Reshaping a minibinder for a TetR/AcrR family regulator

The starting design was a three-helix, 65-residue minibinder lying against a mostly helical face of its target, a TetR/AcrR family transcriptional regulator from Bacillota. All structures and binding outcomes here were computed, and none was measured.

Target: MKQSDVQKKILDTVVTAMQENQNIEKLTNRQIAERAGVNSALINYYFKSKENLLLEAVNICMGNLFEDIIQRTSTEADPLRRLKEMIQGIVSLGYKHYPLVKISILNELSDGGIGTNKMIQPILKEIFQTEKSEYELKLIAAQLLLPLQVIFLNADSYQNYLQKDLKSVEEEQEMLVETIFKNLSLVQ

Starting binder: MKEEAAKKIRELIKKIMEKARNSDDLKEKRRLSALIFWIFFLAFLILTSGGPSASSILREMESSI

In silico complex, binder last:
């Protein structure tokens, strides 16, 4: 696919701001255009809306984030521990890239969060085998994922309510996940 | 095996982004953006062992494009 130099300039401005953890979602088309050195009408001309521009920039940033993730290693053989490590890692990385991941989670929840539920069904089947029905596994995934996503989207409120520094302290992010696993009886 | 899965995921991301750019439908763009977010989960699954779970998710994602 080809992009014009102006289209690329606008997109690169938003991508760079997201990589620098700026809350680009709050910027207007005019403010984005000023940063890019272009006329603000060109944002709607090339991208049709700010939402389309943000989604394309999110896609690029998430793809780049994948490259950072694959440098990590894990050797956990137990599927329940693998799921917990996965969720703890996702939560930690989400807080590290809060403005970017917030856009992705808002998009995911606009359709009920079903996609992420589906993604963990195979590992839940590995954990529970025939002990749980598909209905039970789908609800277990919802009970695990949706509270974490809602807490993430409302981090300032929940930091005050829980008296924790979730946005900055990885150990508190890990304990949040651990506590939810224990409360759902997802323990060895 | 991790390197081969990562190569496939990079190809999936590229395909998804190309299809999203070429779509005029915001609902389709949102669906495709959600697929890339789900790759985030897949990357962590590969990191934690890969196993049969990673292969199943990868096949489901390929079918969803």
């Amino acid at each position: 696919m080809k992009q014009s130099d102006v289209q690329k300039k606008i997109l690169d401005t938003v991508v760079t701001a997201m990589q620098e953890n700026q809350n680009i979602e709050k910027l207007t088309n005019r403010q984005i255009a000023e940063r890019a050195g272009v006329n603000s009408a060109l944002i709607n001309y090339y991208f049709k809306s700010k939402e389309n521009l943000l989604l394309e920039a999110v896609n690029i940033c998430m793809g780049n984030l994948f490259e950072d993730i694959i440098q990590r290693t894990s050797t956990e053989a137990d599927p329940l521990r693998r799921l917990k490590e996965m969720i703890q890692g996702i939560v930690s990385l989400g807080y590290k890239h809060y403005p970017l991941v917030k856009i992705s989670i808002l998009n995911e929840l606009s359709d009920g969060g079903i996609g992420t539920n589906k993604m963990i069904q195979p590992i839940l089947k590995e954990i529970f085998q025939t002990e749980k029905s598909e209905y039970e596994l789908k609800l277990i995934a919802a009970q695990l994922l949706l509270p974490l996503q809602v807490i993430f989207l409302n981090a300032d409120s929940y930091q005050n309510y829980l008296q924790k520094d979730l946005k900055s302290v990885e150990e508190e992010q890990e304990m949040l996940v651990e506590t939810i696993f224990k409360n759902l009886s997802l323990v060895q | 095996m991790k390197e081969e899965a990562a190569k496939k995921i990079r190809e999936l991301i590229k395909k998804i982004m190309e299809k999203a750019r070429n779509s005029d439908d915001l609902k389709e763009k949102r669906r495709l953006s959600a697929l890339i977010f789900w790759i985030f989960f897949l990357a962590f699954l590969i990191l934690t062992s890969g196993g049969p779970s990673a292969s199943s998710i990868l096949r489901e994602m390929e079918s969803s494009i």

The binder's second helix pressed Phe37, Phe40, Phe41 and Phe44 into a hydrophobic patch around target Met62, Ile69, Met86 and Ile90. Its first helix covered target Phe66, and its third lay over target Met119 and Pro122. Each trial altered the baseline, the best design up to that point.

Trial 1 put phenylalanine in place of Ala20, which grazed target Asn59, and isoleucine in place of Lys29, which rested on target Asn52. The variant's predicted affinity decreased sharply. No reliable bound arrangement emerged, so contacts could not explain the loss.

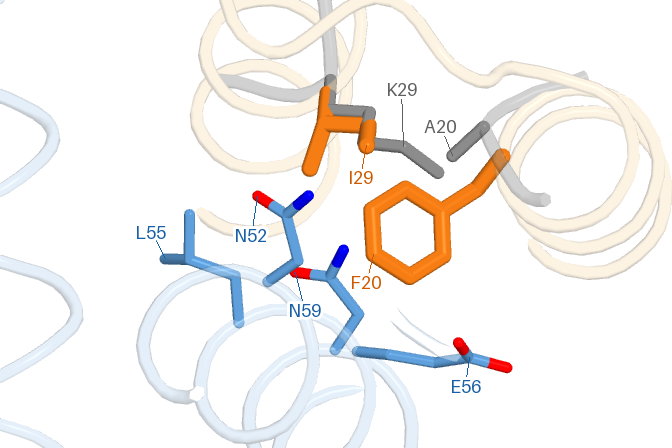
Phenylalanine in place of Ala20 and isoleucine in place of Lys29 near target Asn52 and Asn59, with old side chains gray, new ones orange and target residues blue. Here and below, any dashes link polar atoms that lie close in one sampled model; the text counts only contacts that most of the models share.

Trial 2 put phenylalanine in place of Ile13, which lay against target Gly63 and Phe66, and alanine in place of Ser53, which hydrogen-bonded to target Glu126. Carrying both, the binder was predicted to bind far better and became the baseline. Phe13 covered target Asn59 and Gly63, while Ala53 only brushed target Pro122. Glycine's lack of a side chain may leave room for a ring, although neither change was tested alone.

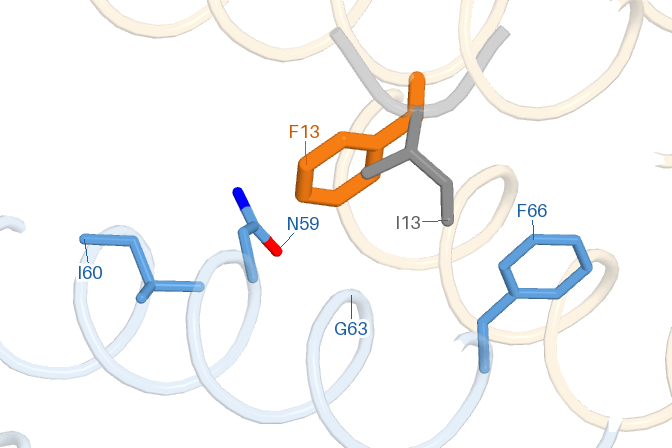
Phenylalanine in place of Ile13 near target Asn59, Gly63 and Phe66.

Trial 3 put serine in place of Gly50 and glutamate in place of Gly51, third-helix residues without lasting target contacts. The model suggested much lower affinity. Ser50 hydrogen-bonded to target Glu126, the glutamate found no partner, and binder Ser49 lost its bond to target Arg82. The glycines may allow a backbone shape that suits the adjoining loop.

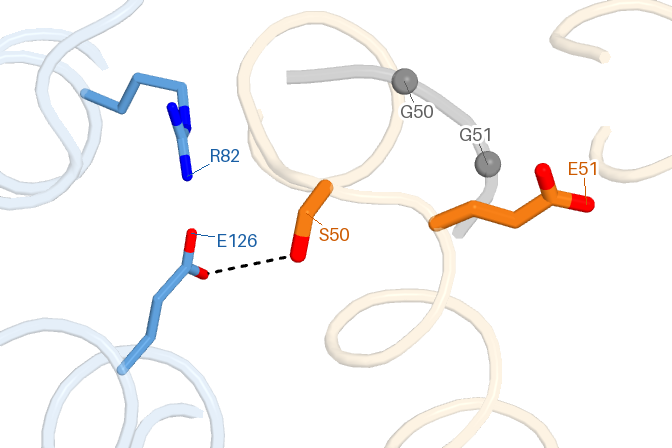
Serine and glutamate in place of Gly50 and Gly51 near target Arg82 and Glu126, with the old binder overlaid on the new pose.

Trial 4 put tryptophan in place of both Ala53, beside target Pro122, and Phe44, which touched target Ile69, Gly89, Ile90 and Leu93. Computed affinity moved steeply downward. Trp44 kept those partners and added target Arg72 and Met86, while Trp53 leaned on Pro122. The extra bulk may have disturbed the fit nearby, where binder Phe40 left target Ile90.

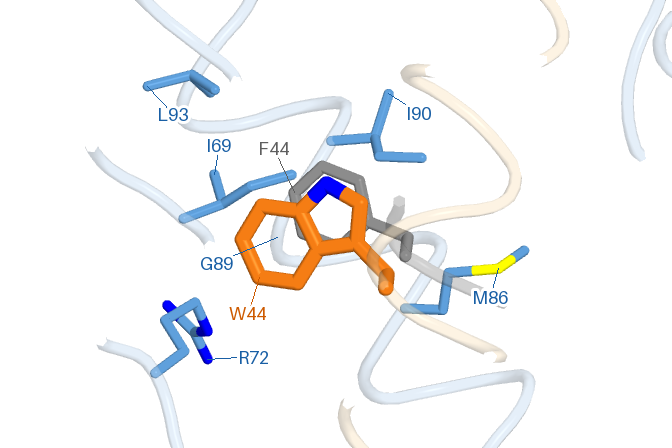
Tryptophan in place of Phe44 near target Ile69, Met86 and Ile90.

Trial 5 put valine in place of both Phe44, in that same hydrophobic patch, and Thr48, which touched target Arg82, Glu85 and Met86. Predicted binding worsened greatly. Val44 no longer reached target Gly89 or Leu93, and Val48 lost Glu85 but met target Ser74. An underfilled patch was one plausible cause.

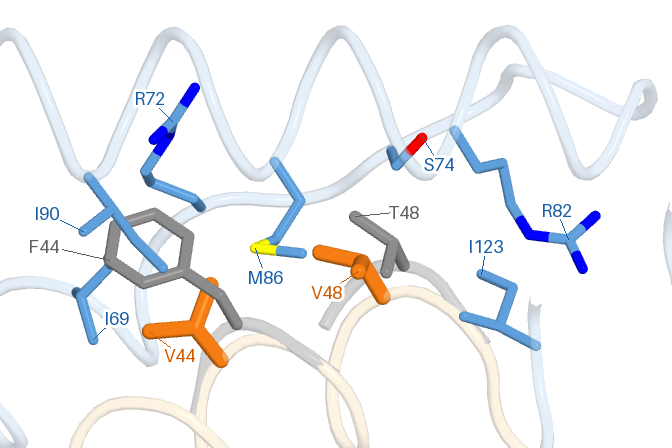
Valine in place of Phe44 and Thr48 near target Ile69, Arg82 and Met86.

Trial 6 put arginine in place of Lys2, which hydrogen-bonded to the target backbone at Ile70 and Arg72, and serine in place of Ala34, which touched target Asp111. Binding dropped steeply in the model. Arg2 kept only the Arg72 bond, and Ser34 bonded to target Asn107 and Glu108. The new bonds may not have repaid the cost of stripping water from polar groups.

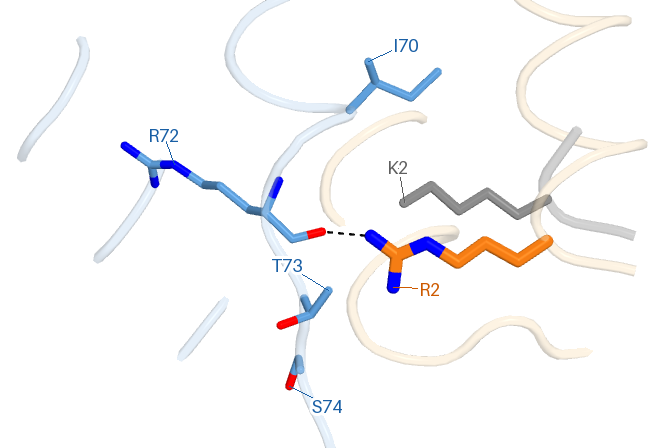
Arginine in place of Lys2 near target Ile70, Arg72 and Thr73.

Trial 7 put methionine in place of Arg30, salt-bridged to target Glu51, and leucine in place of Phe44, seated against target Ile69 and Ile90. Expected affinity decreased greatly, and no dependable pose was found. Losing the charge pair, the ring or both could have been responsible.

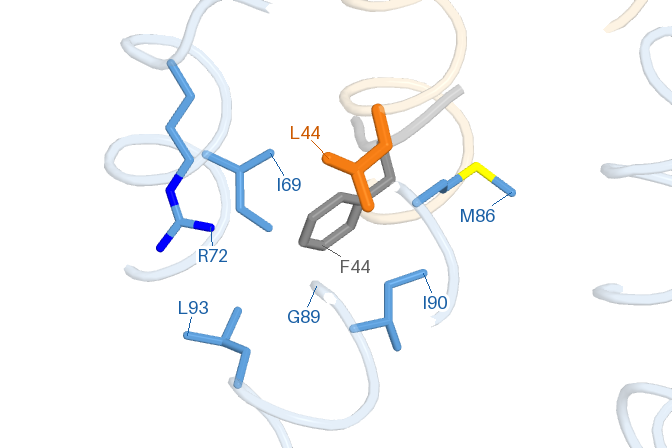
Leucine in place of Phe44 near target Ile69, Ile90 and Leu93.

Trial 8 put serine in place of Arg30, the partner of target Glu51, and aspartate in place of Leu47, which lay along the target's Arg72 to Ser74 loop. This binder was predicted to bind far worse than the baseline. Ser30 hydrogen-bonded to target Asn107 and Asp47 to the backbone of target Ser74, probably poor compensation for a salt bridge and a nonpolar contact.

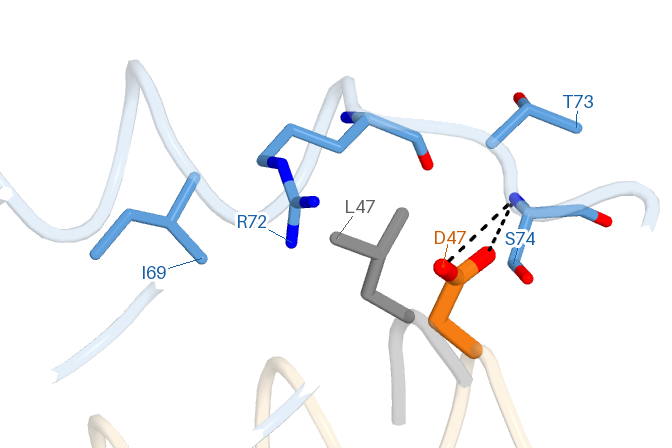
Aspartate in place of Leu47 near target Arg72, Thr73 and Ser74.

Trial 9 put alanine in place of both Ile9, which touched target Phe66, and Leu47, on that same target loop. The model suggested higher affinity, and this became the baseline. Ala9 still met Phe66, Ala47 retained target Arg72, and binder Phe13 now reached Phe66 too. Smaller side chains may have let the helices settle more comfortably.

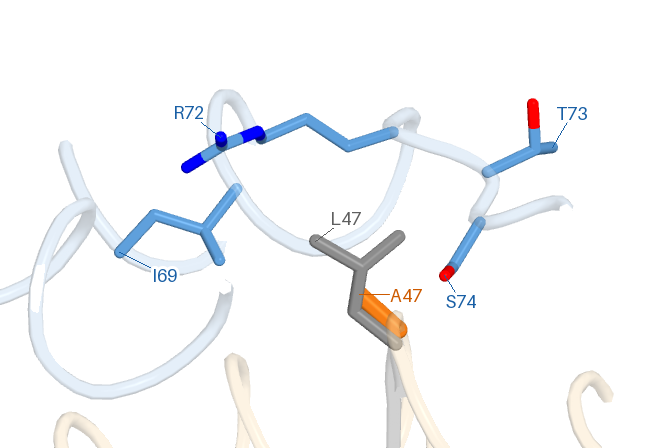
Alanine in place of Leu47 near target Arg72, Thr73 and Ser74.

Trial 10 put valine in place of Thr48, then touching target Ser74, Glu85 and Met86, and serine in place of Gly50, which had no stable partner. Modelled affinity moved far downward. Val48 kept those contacts and added target Arg82, while Ser50 skimmed target Arg82 and Glu126. These contacts did not explain the loss, though each change had appeared in an earlier unfavorable pair.

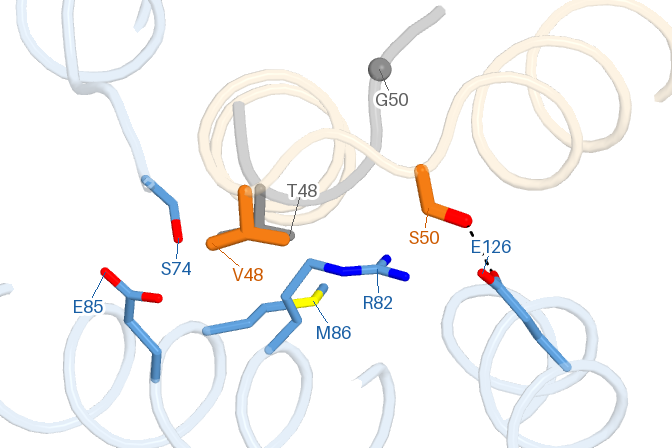
Valine in place of Thr48 and serine in place of Gly50 near target Arg82, Met86 and Glu126.

Trial 11 put asparagine in place of Arg30, which engaged target Glu51 and Asn107, and arginine in place of Ile46, which touched target Ile70. Predicted binding worsened severely, leaving no trustworthy pose. Removing a salt bridge and placing charge beside a hydrophobic residue were both possible causes.

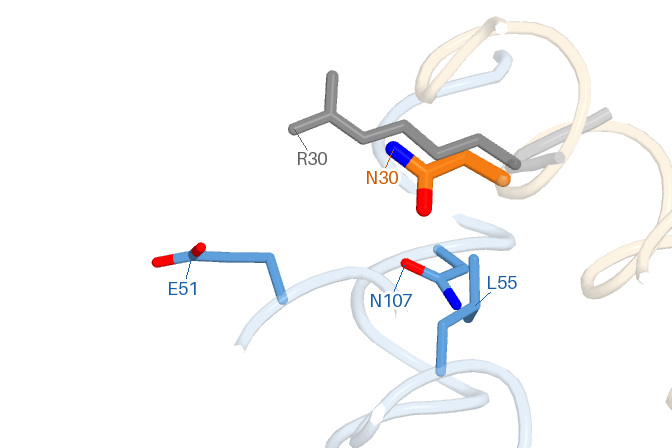
Asparagine in place of Arg30 near target Glu51, Leu55 and Asn107.

Trial 12 put arginine in place of Lys2, bonded to the target backbone at Ile70 and Arg72, and leucine in place of Met61, then without a regular partner. Binding held about steady in the model, and the baseline stayed. Arg2 kept both bonds and Leu61 remained unengaged. This hinted that Ser34 had been the liability in trial 6, although the baselines differed.

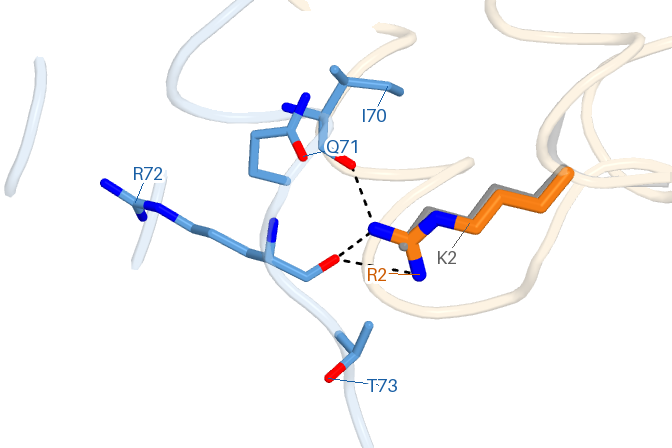
Arginine in place of Lys2 near target Ile70, Gln71 and Arg72.

Trial 13 put methionine in place of Arg10, salt-bridged to target Glu67, and valine in place of Ala53, at the edge of target Pro122. The variant's predicted affinity decreased. Met10 lay against target Phe66 and Glu67, and Val53 against Pro122. The added packing apparently did not make up for the charge pair.

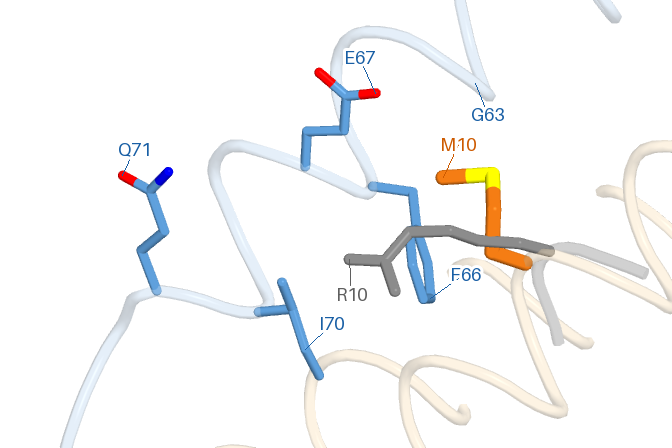
Methionine in place of Arg10 near target Phe66 and Glu67.

Trial 14 put isoleucine in place of Phe37, whose target partners included Met62, Ile105 and Thr116, and glutamine in place of Phe41, whose partners included Met86, Ile90 and Leu145. The binder was expected to bind far worse. Ile37 reached only target Ser104 and Glu108, and Gln41 hydrogen-bonded to target Thr116 but lost Met86 and Leu145. Reduced hydrophobic burial was the likely cost.

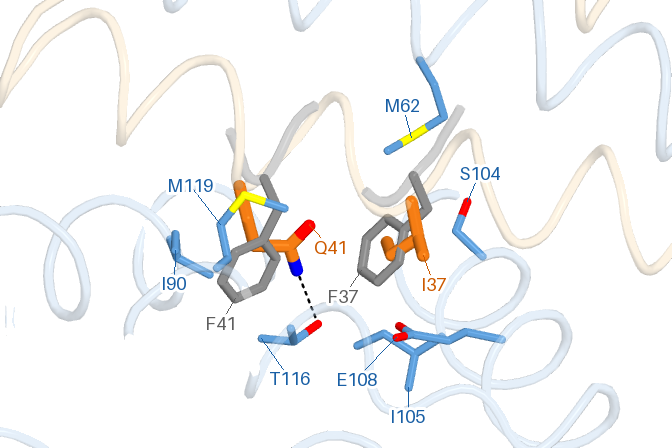
Isoleucine in place of Phe37 and glutamine in place of Phe41 near target Met62, Ile90 and Thr116.

Trial 15 put tyrosine in place of Phe40, which touched target Met62, Leu65, Ile69 and Leu93, and arginine in place of Ser49, hydrogen-bonded to target Arg82. The model left affinity about where it was, and neither change was kept. Tyr40 bonded to the target backbone at Ile90 and Gly94. Arg49 paired with target Glu126 but approached the positive Arg82, so gains and penalties may have cancelled.

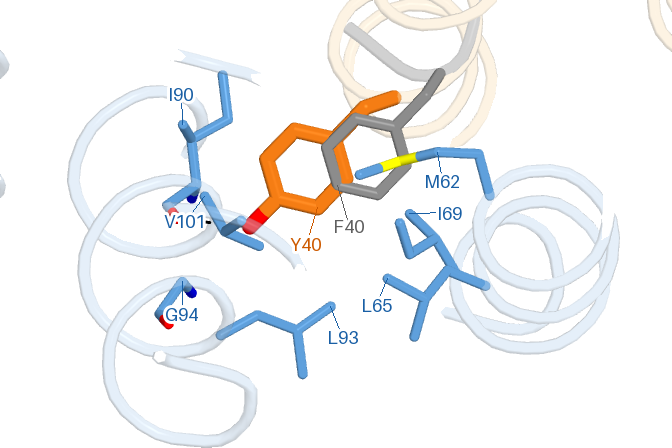
Tyrosine in place of Phe40 near target Met62, Ile90 and Gly94.

Trial 16 put glutamate in place of both Ala6, against target Ile70, and Leu42, against target Met119. Computed affinity moved sharply downward, and the binder could not be placed with confidence. Carboxylates probably suited these nonpolar neighbors poorly.

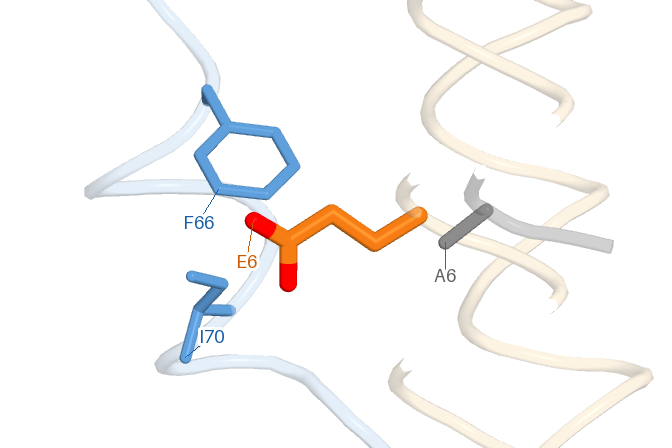
Glutamate in place of Ala6 near target Phe66 and Ile70.

Trial 17 put arginine in place of Trp38, which hydrogen-bonded to target Glu108 and covered Gly115 and Met119, and glycine in place of Ser49, bonded to target Arg82. Predicted binding improved, and both changes were kept. Arg38 formed a salt bridge with Glu108 while preserving the packing, and Gly49 made no lasting contact. The new charge pair may have helped, as may a more flexible loop.

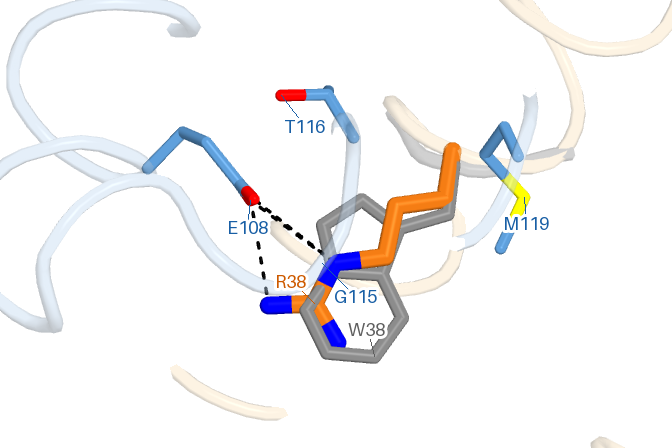
Arginine in place of Trp38 near target Glu108, Gly115 and Met119.

This design was the best overall, predicted to bind far better than the start. It carried Ala9, Phe13, Arg38, Ala47, Gly49 and Ala53.

Final binder: MKEEAAKKARELFKKIMEKARNSDDLKEKRRLSALIFRIFFLAFLIATGGGPAASSILREMESSI

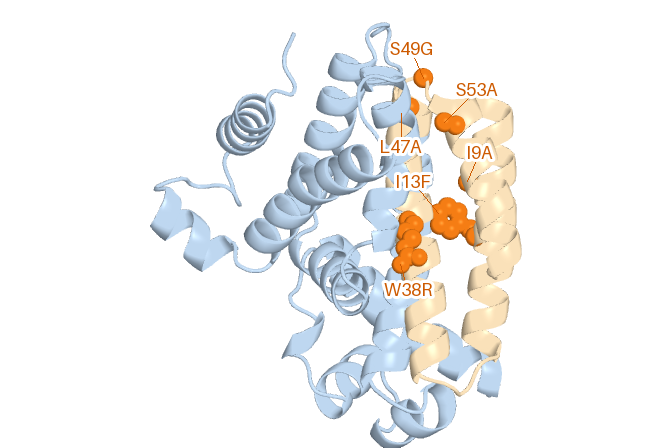
The final complex, with the target pale blue, the binder pale orange and the changed side chains as orange spheres.

For this target, the predictions favored an aromatic core at binder positions 37, 40, 41 and 44, flanked by arginines at 10, 21, 30 and 38 facing target Glu67, Glu56, Glu51 and Glu108, respectively. They also favored phenylalanine at binder position 13, small residues at 9, 47, 49 and 53, and keeping Thr48 and Gly50. They disfavored resizing Phe44, removing the rings at 37 and 41, giving up salt bridges, and placing charge against nonpolar surface. Because the changes came in pairs, each preference at a single position remained an inference.